# Designing a Minibinder for the ArsR-Type HTH Domain of Spiribacter

The target is an HTH arsR-type domain-containing protein from Spiribacter; the sequence shown may be one domain of it. ArsR-type proteins are a family of DNA-binding transcription regulators.

Target sequence: MDNRNNSQTVVLRGADFHRIISDETRLRMLTCLHRAGELEADDLAQAMTQEPAQTRQLLGDLAARGLLAARHQHPRIHYRLADDLPVWVTIALGAARDWDGAAAG

Starting binder, a 79-residue minibinder: SNFEDIIEFLEIFLELLQRGEATREVLRRRLRRYYRIPFSEGQIRFIVAIVSGFAREFGLSEEEIEEIRRIVLEILEDR

Predicted starting complex, target first:
Amino acid sequence: MDNRNNSQTVVLRGADFHRIISDETRLRMLTCLHRAGELEADDLAQAMTQEPAQTRQLLGDLAARGLLAARHQHPRIHYRLADDLPVWVTIALGAARDWDGAAAG
Amino acid sequence: SNFEDIIEFLEIFLELLQRGEATREVLRRRLRRYYRIPFSEGQIRFIVAIVSGFAREFGLSEEEIEEIRRIVLEILEDR
């Protein structure tokens, strides 16, 4: 499926977002970045109490999907939410920050 | 927890939207079980934002999106 249709399907981007947030770890990573603005990968791993290598892999995957922008400061990589995300995505992440703080469980 | 309920809600909504069946009667019927779930205000805003975003990406008019928002809020705020 390396056809040009993949890169042109905005609808699949919305569906990809749904699938991504069905993983609570990825959702929490996105809300952390929304709250902080920008974080270095190992700082985020610390905040998530998560293995640094796993965190770096997940961040790379999210960036490859267009959700994050990476700023390279070798050997560190800083991540932030992509500037071109639809407004509804940023609204949803802001709302998720609220329920995350309420500690539903 | 309510996280799984939120994901299921969104999955059902997306399925109905993809099939062109995100109408008042169908949404109320297929999402009826969520009436009893005490979603927080933040959870409701999260669901509504994503539902509205999906509808917009599928090409629904602003009028249709507002109607869907109204229906979803009726389901989620009935408590």
């Amino acid at each position: 499926m390396d056809n040009r249709n993949n890169s042109q399907t905005v609808v699949l981007r919305g569906a990809d977002f749904h699938r991504i947030i069905s993983d609570e770890t990825r959702l929490r990573m996105l809300t952390c970045l929304h709250r902080a603005g920008e974080l270095e990968a190992d700082d985020l791993a610390q905040a998530m109490t998560q293995e640094p290598a796993q965190t770096r892999q997940l961040l790379g995957d999210l960036a490859a999907r267009g959700l994050l922008a990476a700023r390279h400061q070798h050997p560190r990589i800083h991540y932030r939410l992509a500037d071109d995300l639809p407004v509804w995505v940023t609204i949803a992440l802001g709302a998720a920050r609220d329920w995350d703080g309420a500690a539903a469980g | 927890s309510n996280f799984e309920d939120i994901i299921e809600f969104l999955e059902i909504f997306l399925e109905l939207l993809q099939r062109g069946e995100a109408t008042r009667e169908v949404l109320r019927r297929r999402l009826r079980r969520y009436y009893r779930i005490p979603f927080s205000e933040g959870q409701i805003r999260f669901i509504v934002a994503i539902v509205s975003g999906f509808a917009r990406e599928f090409g629904l008019s602003e009028e249709e999106i507002e109607e869907i928002r109204r229906i979803v809020l009726e389901i989620l705020e009935d408590r």

The site on the target is mostly helical and largely greasy. One stretch runs from G14 to L27 and includes F17, H18, I21, S22 and E24. The other runs from W88 to W99 and includes I91, A92, A95, A96 and D98. Two large aromatic residues, W88 and W99, stand out, while H18, S22, E24 and D98 offer polar or charged groups. The binder meets this surface mainly with its helix 1 and helix 3.

All structures and binding effects described here are computed, and none has been measured in a laboratory. Each design below changes the parent sequence, meaning the best version so far.

## Q to F at position 43

Position 43 lies on the binder's helix 3. The mutation swaps a polar, uncharged side chain for a greasy aromatic one. Does the site reward the extra aromatic surface?

Prediction: Q to F is strongly damaging, so the parent sequence keeps Q43. In the parent, Q43 rests against the target's W99, and F43 touches the same tryptophan. The contacts therefore do not explain the large loss. They do show that an aromatic residue beside a tryptophan is not automatically an improvement.

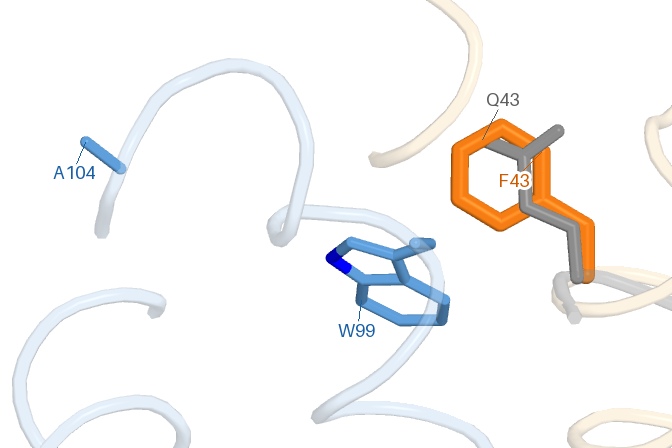
Close-up of Q43F with target residues W99 and A104; the old side chain is gray, the new one orange and the target's residues blue. Here and below, any dashes link polar atoms that lie close in one sampled model; a bond that most other predictions lack is treated as absent in the text.

## F to H at position 3, with L to F at position 60

This design carries two mutations. Position 3 is near the start of helix 1, where an aromatic greasy residue becomes an aromatic one that can also hydrogen bond. Position 60 is in a loop, where one greasy residue replaces another. What does the pair do together?

Prediction: the pair is advantageous, by a plain margin, and both mutations enter the parent sequence. F3 packs against the target's S22, E24 and W99. H3 keeps those three neighbors and adds a side-chain hydrogen bond to the backbone of I21. That added polar contact probably helps, but position 60 has no steady target contact before or after, and the two mutations are not tested apart. The gain belongs to the pair.

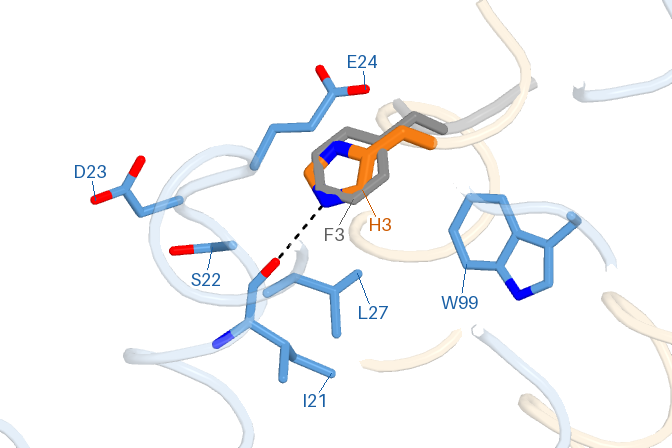
Close-up of F3H with target residues I21, S22, D23, E24, L27 and W99.

## F to T at position 9

Position 9 is on helix 1. The mutation replaces a large aromatic side chain with a small polar one. Is the phenylalanine needed?

Prediction: this design is expected to be a weaker binder, by a plain margin, and F9 stays. Neither F9 nor T9 makes a steady contact with the target, so the interface gives no direct reason. One possibility is that the large greasy side chain supports the binder's own fold, which a small polar residue would do less well.

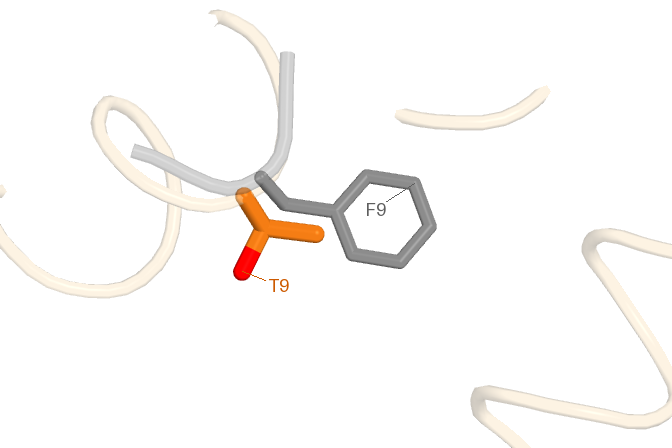
Close-up of F9T, with no target residue close enough to be drawn.

## L to S at position 10

The next residue along helix 1 also goes from greasy to small and polar. Does it matter as much as its neighbor?

Prediction: computed binding is essentially unchanged, so L to S is tolerated but not carried forward. L10 makes only slight contact with the target's H18 and I21. S10 instead forms a hydrogen bond to H18. A plausible reading is that the polar contact gained roughly offsets the greasy contact lost.

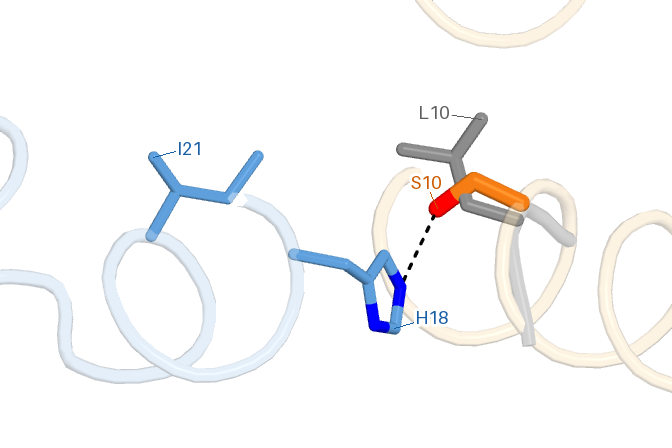
Close-up of L10S with target residues H18 and I21.

## H to P at position 3

Position 3 now holds histidine. Proline is smaller, has no polar side-chain group and fits poorly within most helices. Can it take over here?

Prediction: predicted affinity is much lower, and H3 stays. The side-chain hydrogen bond to the backbone of I21 disappears, as does the packing on S22, E24 and W99; P3 has no steady target contact at all. Elsewhere, the binder's E57 picks up a contact with the target's V10, which does not make up for the loss. Proline cannot supply the side-chain hydrogen bond that histidine makes, which likely contributes to the drop.

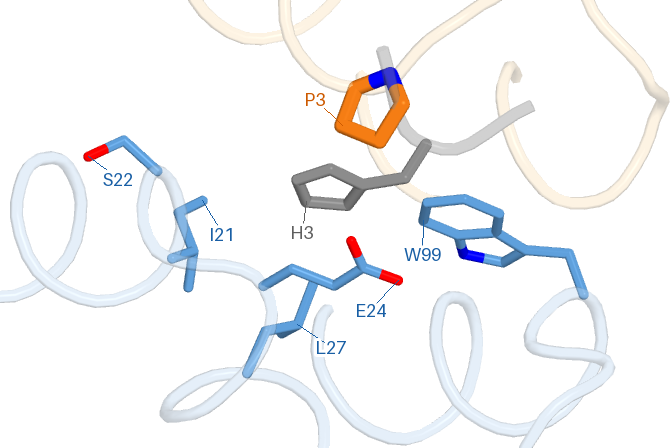
Close-up of H3P with target residues I21, S22, E24, L27 and W99.

## G to S at position 42

Position 42 is on helix 3, beside Q43. Serine adds a small polar side chain where glycine has none. Is there something to gain by filling this spot?

Prediction: the mutation is tolerated, with no clear change in computed binding, and the parent sequence keeps G42. The glycine only grazes the target's A95, D98 and W99, whereas S42 packs more firmly against D98 and W99. The firmer contact brings no visible benefit, perhaps because so small a side chain adds little surface.

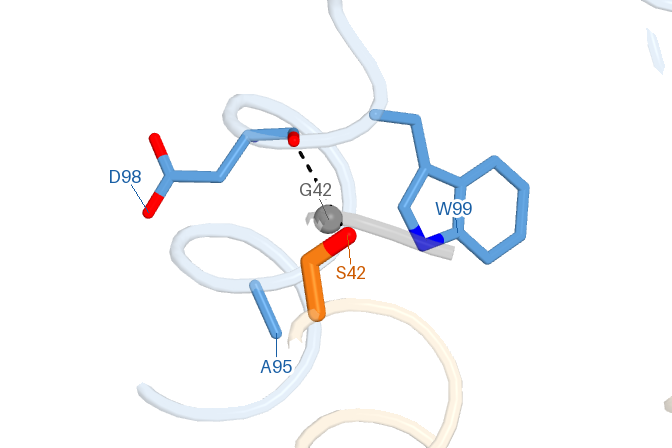
Close-up of G42S with target residues A95, D98 and W99.

## A to L at position 49

Position 49 sits on helix 3, facing the target. Leucine is also greasy but considerably larger than alanine. Does more greasy bulk help?

Prediction: A to L is strongly damaging, and A49 stays. The alanine packs on the target's I91 and A92. With L49, the model finds no placement of the binder that it trusts, so the new contacts cannot be read. The likely issue is size, since both residues are greasy.

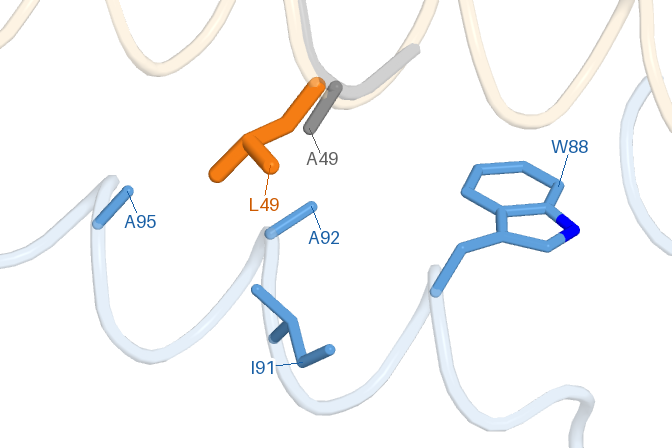
Close-up of A49L with target residues W88, I91, A92 and A95.

## F to W at position 46

Also on helix 3, position 46 changes from one aromatic residue to a larger one. Is the bigger ring system an upgrade?

Prediction: computed binding goes down sharply, and F46 is retained. The phenylalanine touches five target residues: I21, L27, A92, A96 and W99. For W46 the model again gives no dependable pose. Tryptophan's greater size may be more than this well-surrounded position can take.

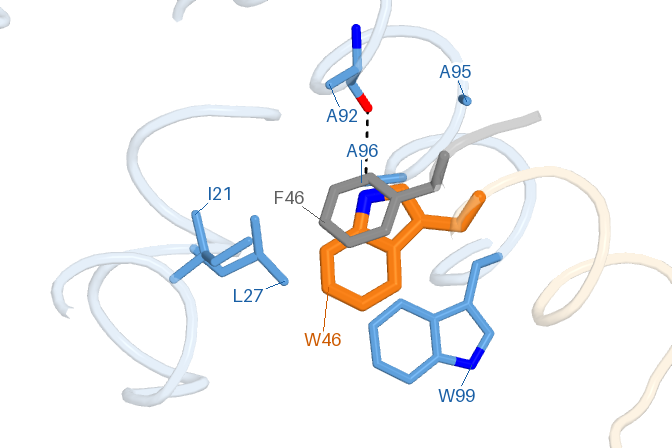
Close-up of F46W with target residues I21, L27, A92, A95, A96 and W99.

## I to M at position 6

On helix 1, a branched greasy side chain gives way to a longer, more flexible greasy one. Are the two interchangeable?

Prediction: they are not, as this design is expected to be a far weaker binder, and I6 stays. Both I6 and M6 pack on the target's W99, and H3 even gains a side-chain hydrogen bond to the backbone of S22. The listed contacts leave the size of the loss unexplained.

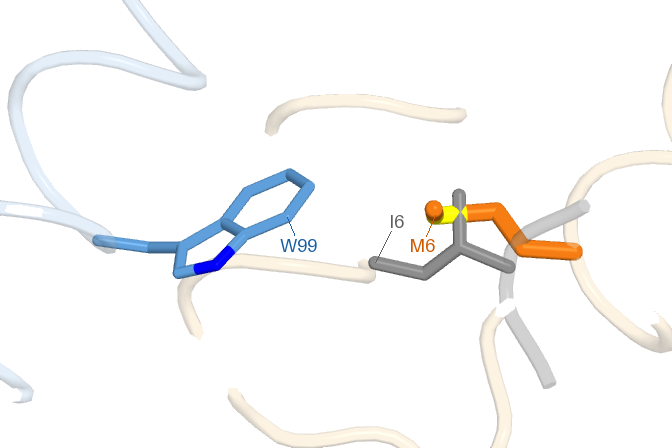
Close-up of I6M with target residue W99.

## Q to S at position 43, with F to M at position 46

Two helix 3 positions change at once. Position 43 receives a shorter polar residue, and position 46 trades its aromatic ring for a flexible greasy chain. Can the helix absorb both?

Prediction: the combination is strongly damaging, and the parent sequence keeps Q43 and F46. S43 has only a faint contact with the target's W99, which Q43 packs against. M46 holds on to L27 and A96 but loses I21, A92 and W99. Reduced contact at both positions fits the result, though the design cannot show how much each mutation costs.

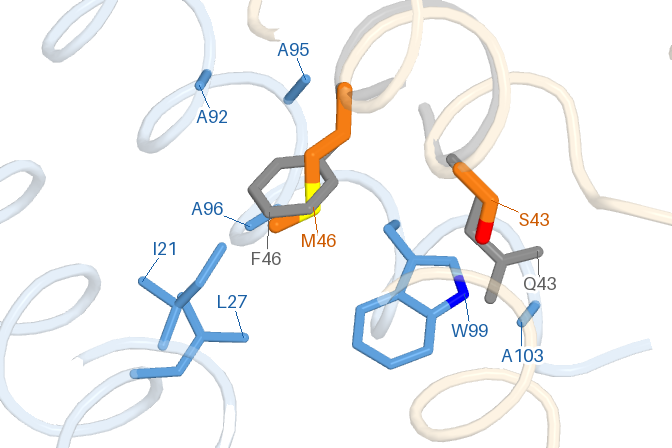
Close-up of F46M and Q43S with target residues I21, L27, A92, A95, A96, W99 and A103.

## I to W at position 50

Position 50, on helix 3, moves from a medium-sized greasy residue to the largest aromatic one. Does the wider reach pay off?

Prediction: predicted affinity is much lower, so I50 stays. I50 packs on the target's F17, W88 and A92. W50 keeps all three and adds H18 and I21, yet the neighboring A49 loses its contact with I91. The bulk of tryptophan may disturb the surrounding fit, making a longer contact list a poor guide.

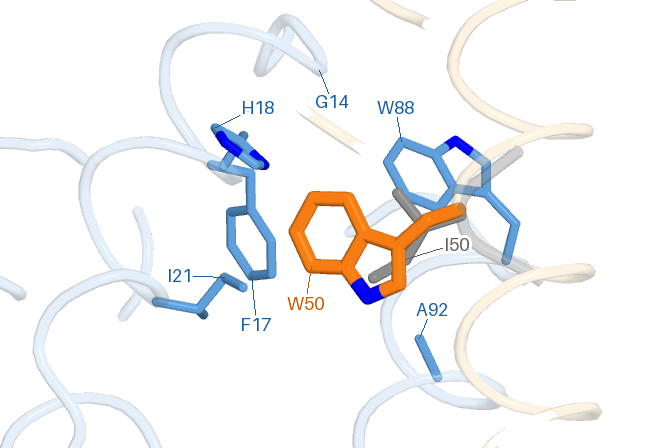
Close-up of I50W with target residues G14, F17, H18, I21, W88 and A92.

## I to A at position 7

On helix 1, a greasy side chain is cut back to a single small group. How much does its size matter?

Prediction: the mutation is damaging, by a plain margin, and I7 stays. I7 packs on the target's I21 and S22, while A7 reaches only S22. H3 gains a side-chain hydrogen bond to the backbone of S22, but the design still loses out. The smaller greasy surface offered to I21 is a reasonable explanation.

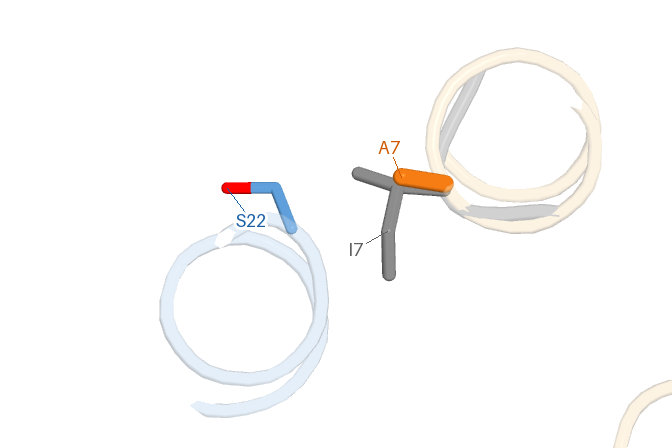
Close-up of I7A with target residue S22, the old binder laid onto the new pose.

## E to S at position 11

Position 11 is on helix 1. The mutation removes a negative charge and shortens the side chain. Is the charge useful here?

Prediction: E to S is advantageous, by a plain margin, and S11 joins the parent sequence. E11 makes only slight contact with the target's H18. With serine in place, the binder's backbone at position 11 forms a hydrogen bond to H18. The shorter side chain may leave more room for that approach.

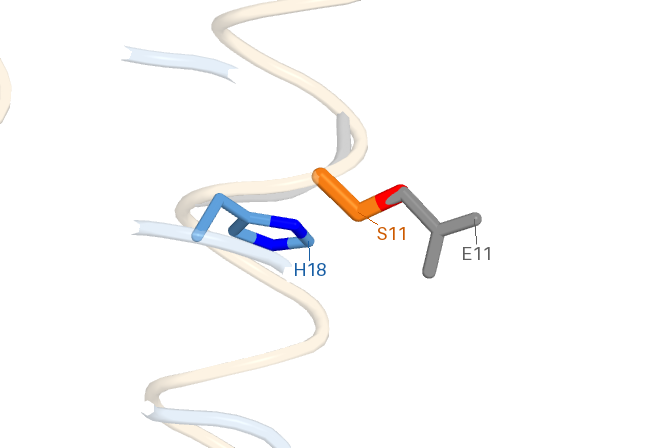
Close-up of E11S with target residue H18.

## Y to F at position 34

Position 34 is on helix 2. The mutation removes a hydroxyl group and keeps the aromatic ring. Is the hydroxyl missed?

Prediction: computed binding stays about level, so the change is tolerated and Y34 remains. Neither residue has a steady target contact. The binder's F54 loses its packing on the target's W88, without a visible penalty in the overall prediction.

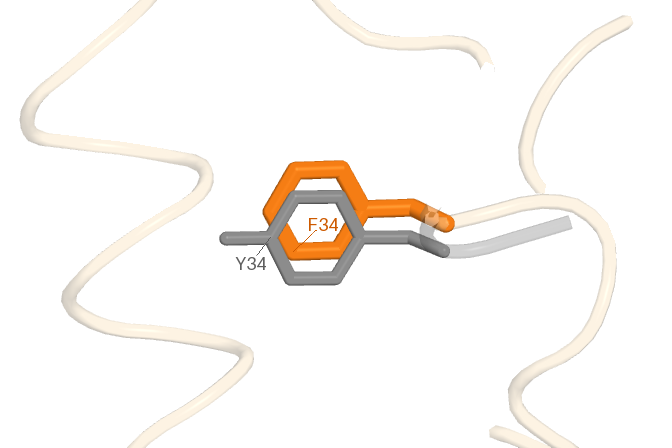
Close-up of Y34F, with no target residue close enough to be drawn.

## G to S at position 42, now alongside S11

The same mutation returns on helix 3, this time in a parent sequence that carries S11. Does the new background change the answer?

Prediction: again there is no clear difference, and G42 stays. The glycine grazes the target's A95, and S42 packs on D98 instead. As before, a small polar side chain is accepted here without improving the outlook.

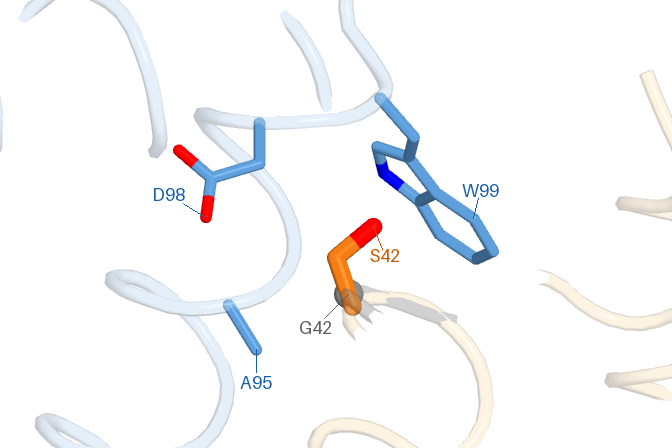
Close-up of G42S with target residues A95, D98 and W99.

## A to Y at position 49

Position 49 on helix 3 now receives a large aromatic residue with a hydroxyl group. Can tyrosine make use of the space?

Prediction: this design is expected to be a weaker binder, by a plain margin, and A49 stays. Y49 keeps the alanine's contacts with the target's I91 and A92 and adds A95. More contact still does not bring stronger predicted binding, which suggests that the added bulk costs more than it returns.

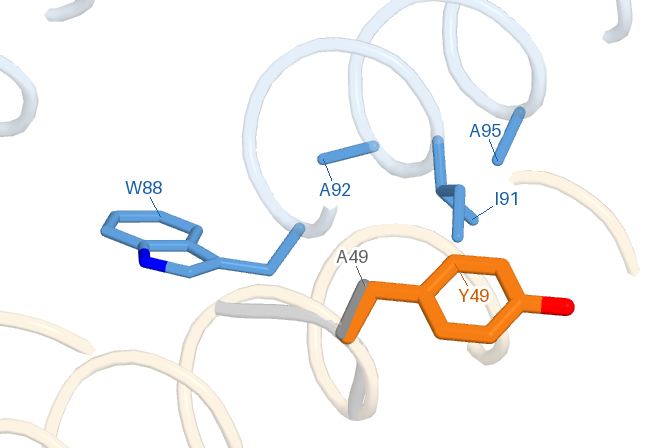
Close-up of A49Y with target residues W88, I91, A92 and A95.

## The final design

The best design overall carries F3H, E11S and L60F, and its predicted affinity is far higher than that of the starting binder.

Final binder: SNHEDIIEFLSIFLELLQRGEATREVLRRRLRRYYRIPFSEGQIRFIVAIVSGFAREFGFSEEEIEEIRRIVLEILEDR

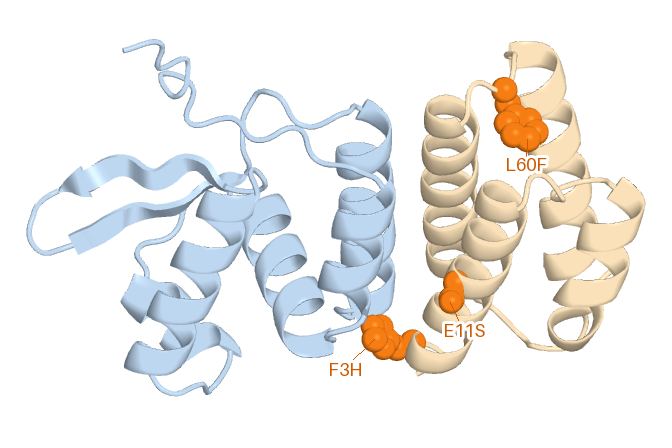
The whole final complex, target pale blue and binder pale orange, with the side chains that differ from the start as orange spheres.

## What this target wants from a binder

The predictions favor a greasy core on two binder helices, edged with well-placed polar contacts. On helix 3, F46 covers the target's I21, L27, A92, A96 and W99, and I50 covers F17, W88 and A92. Tryptophan is too much at either position. Methionine at 46 also looks unpromising, though it is tested only together with Q43S. A49 should stay small, since both leucine and tyrosine lower predicted binding. Q43 suits the spot beside W99 better than phenylalanine; serine there is untested on its own.

On helix 1, isoleucine is favored at position 6 over methionine and at position 7 over alanine. Position 3 favors a side chain that can hydrogen bond to the target's backbone near I21, and proline should be avoided. Histidine's advantage over phenylalanine there remains tied to L60F. At position 11, a short serine is preferred to a charged glutamate, next to H18. F9 is worth keeping even though it does not touch the target.

Positions 10, 34 and 42 tolerate the changes tried, so they offer freedom rather than gains. The broader lesson is to match size before adding bulk: at positions 49 and 50, larger side chains gain contacts and still weaken the predicted binding.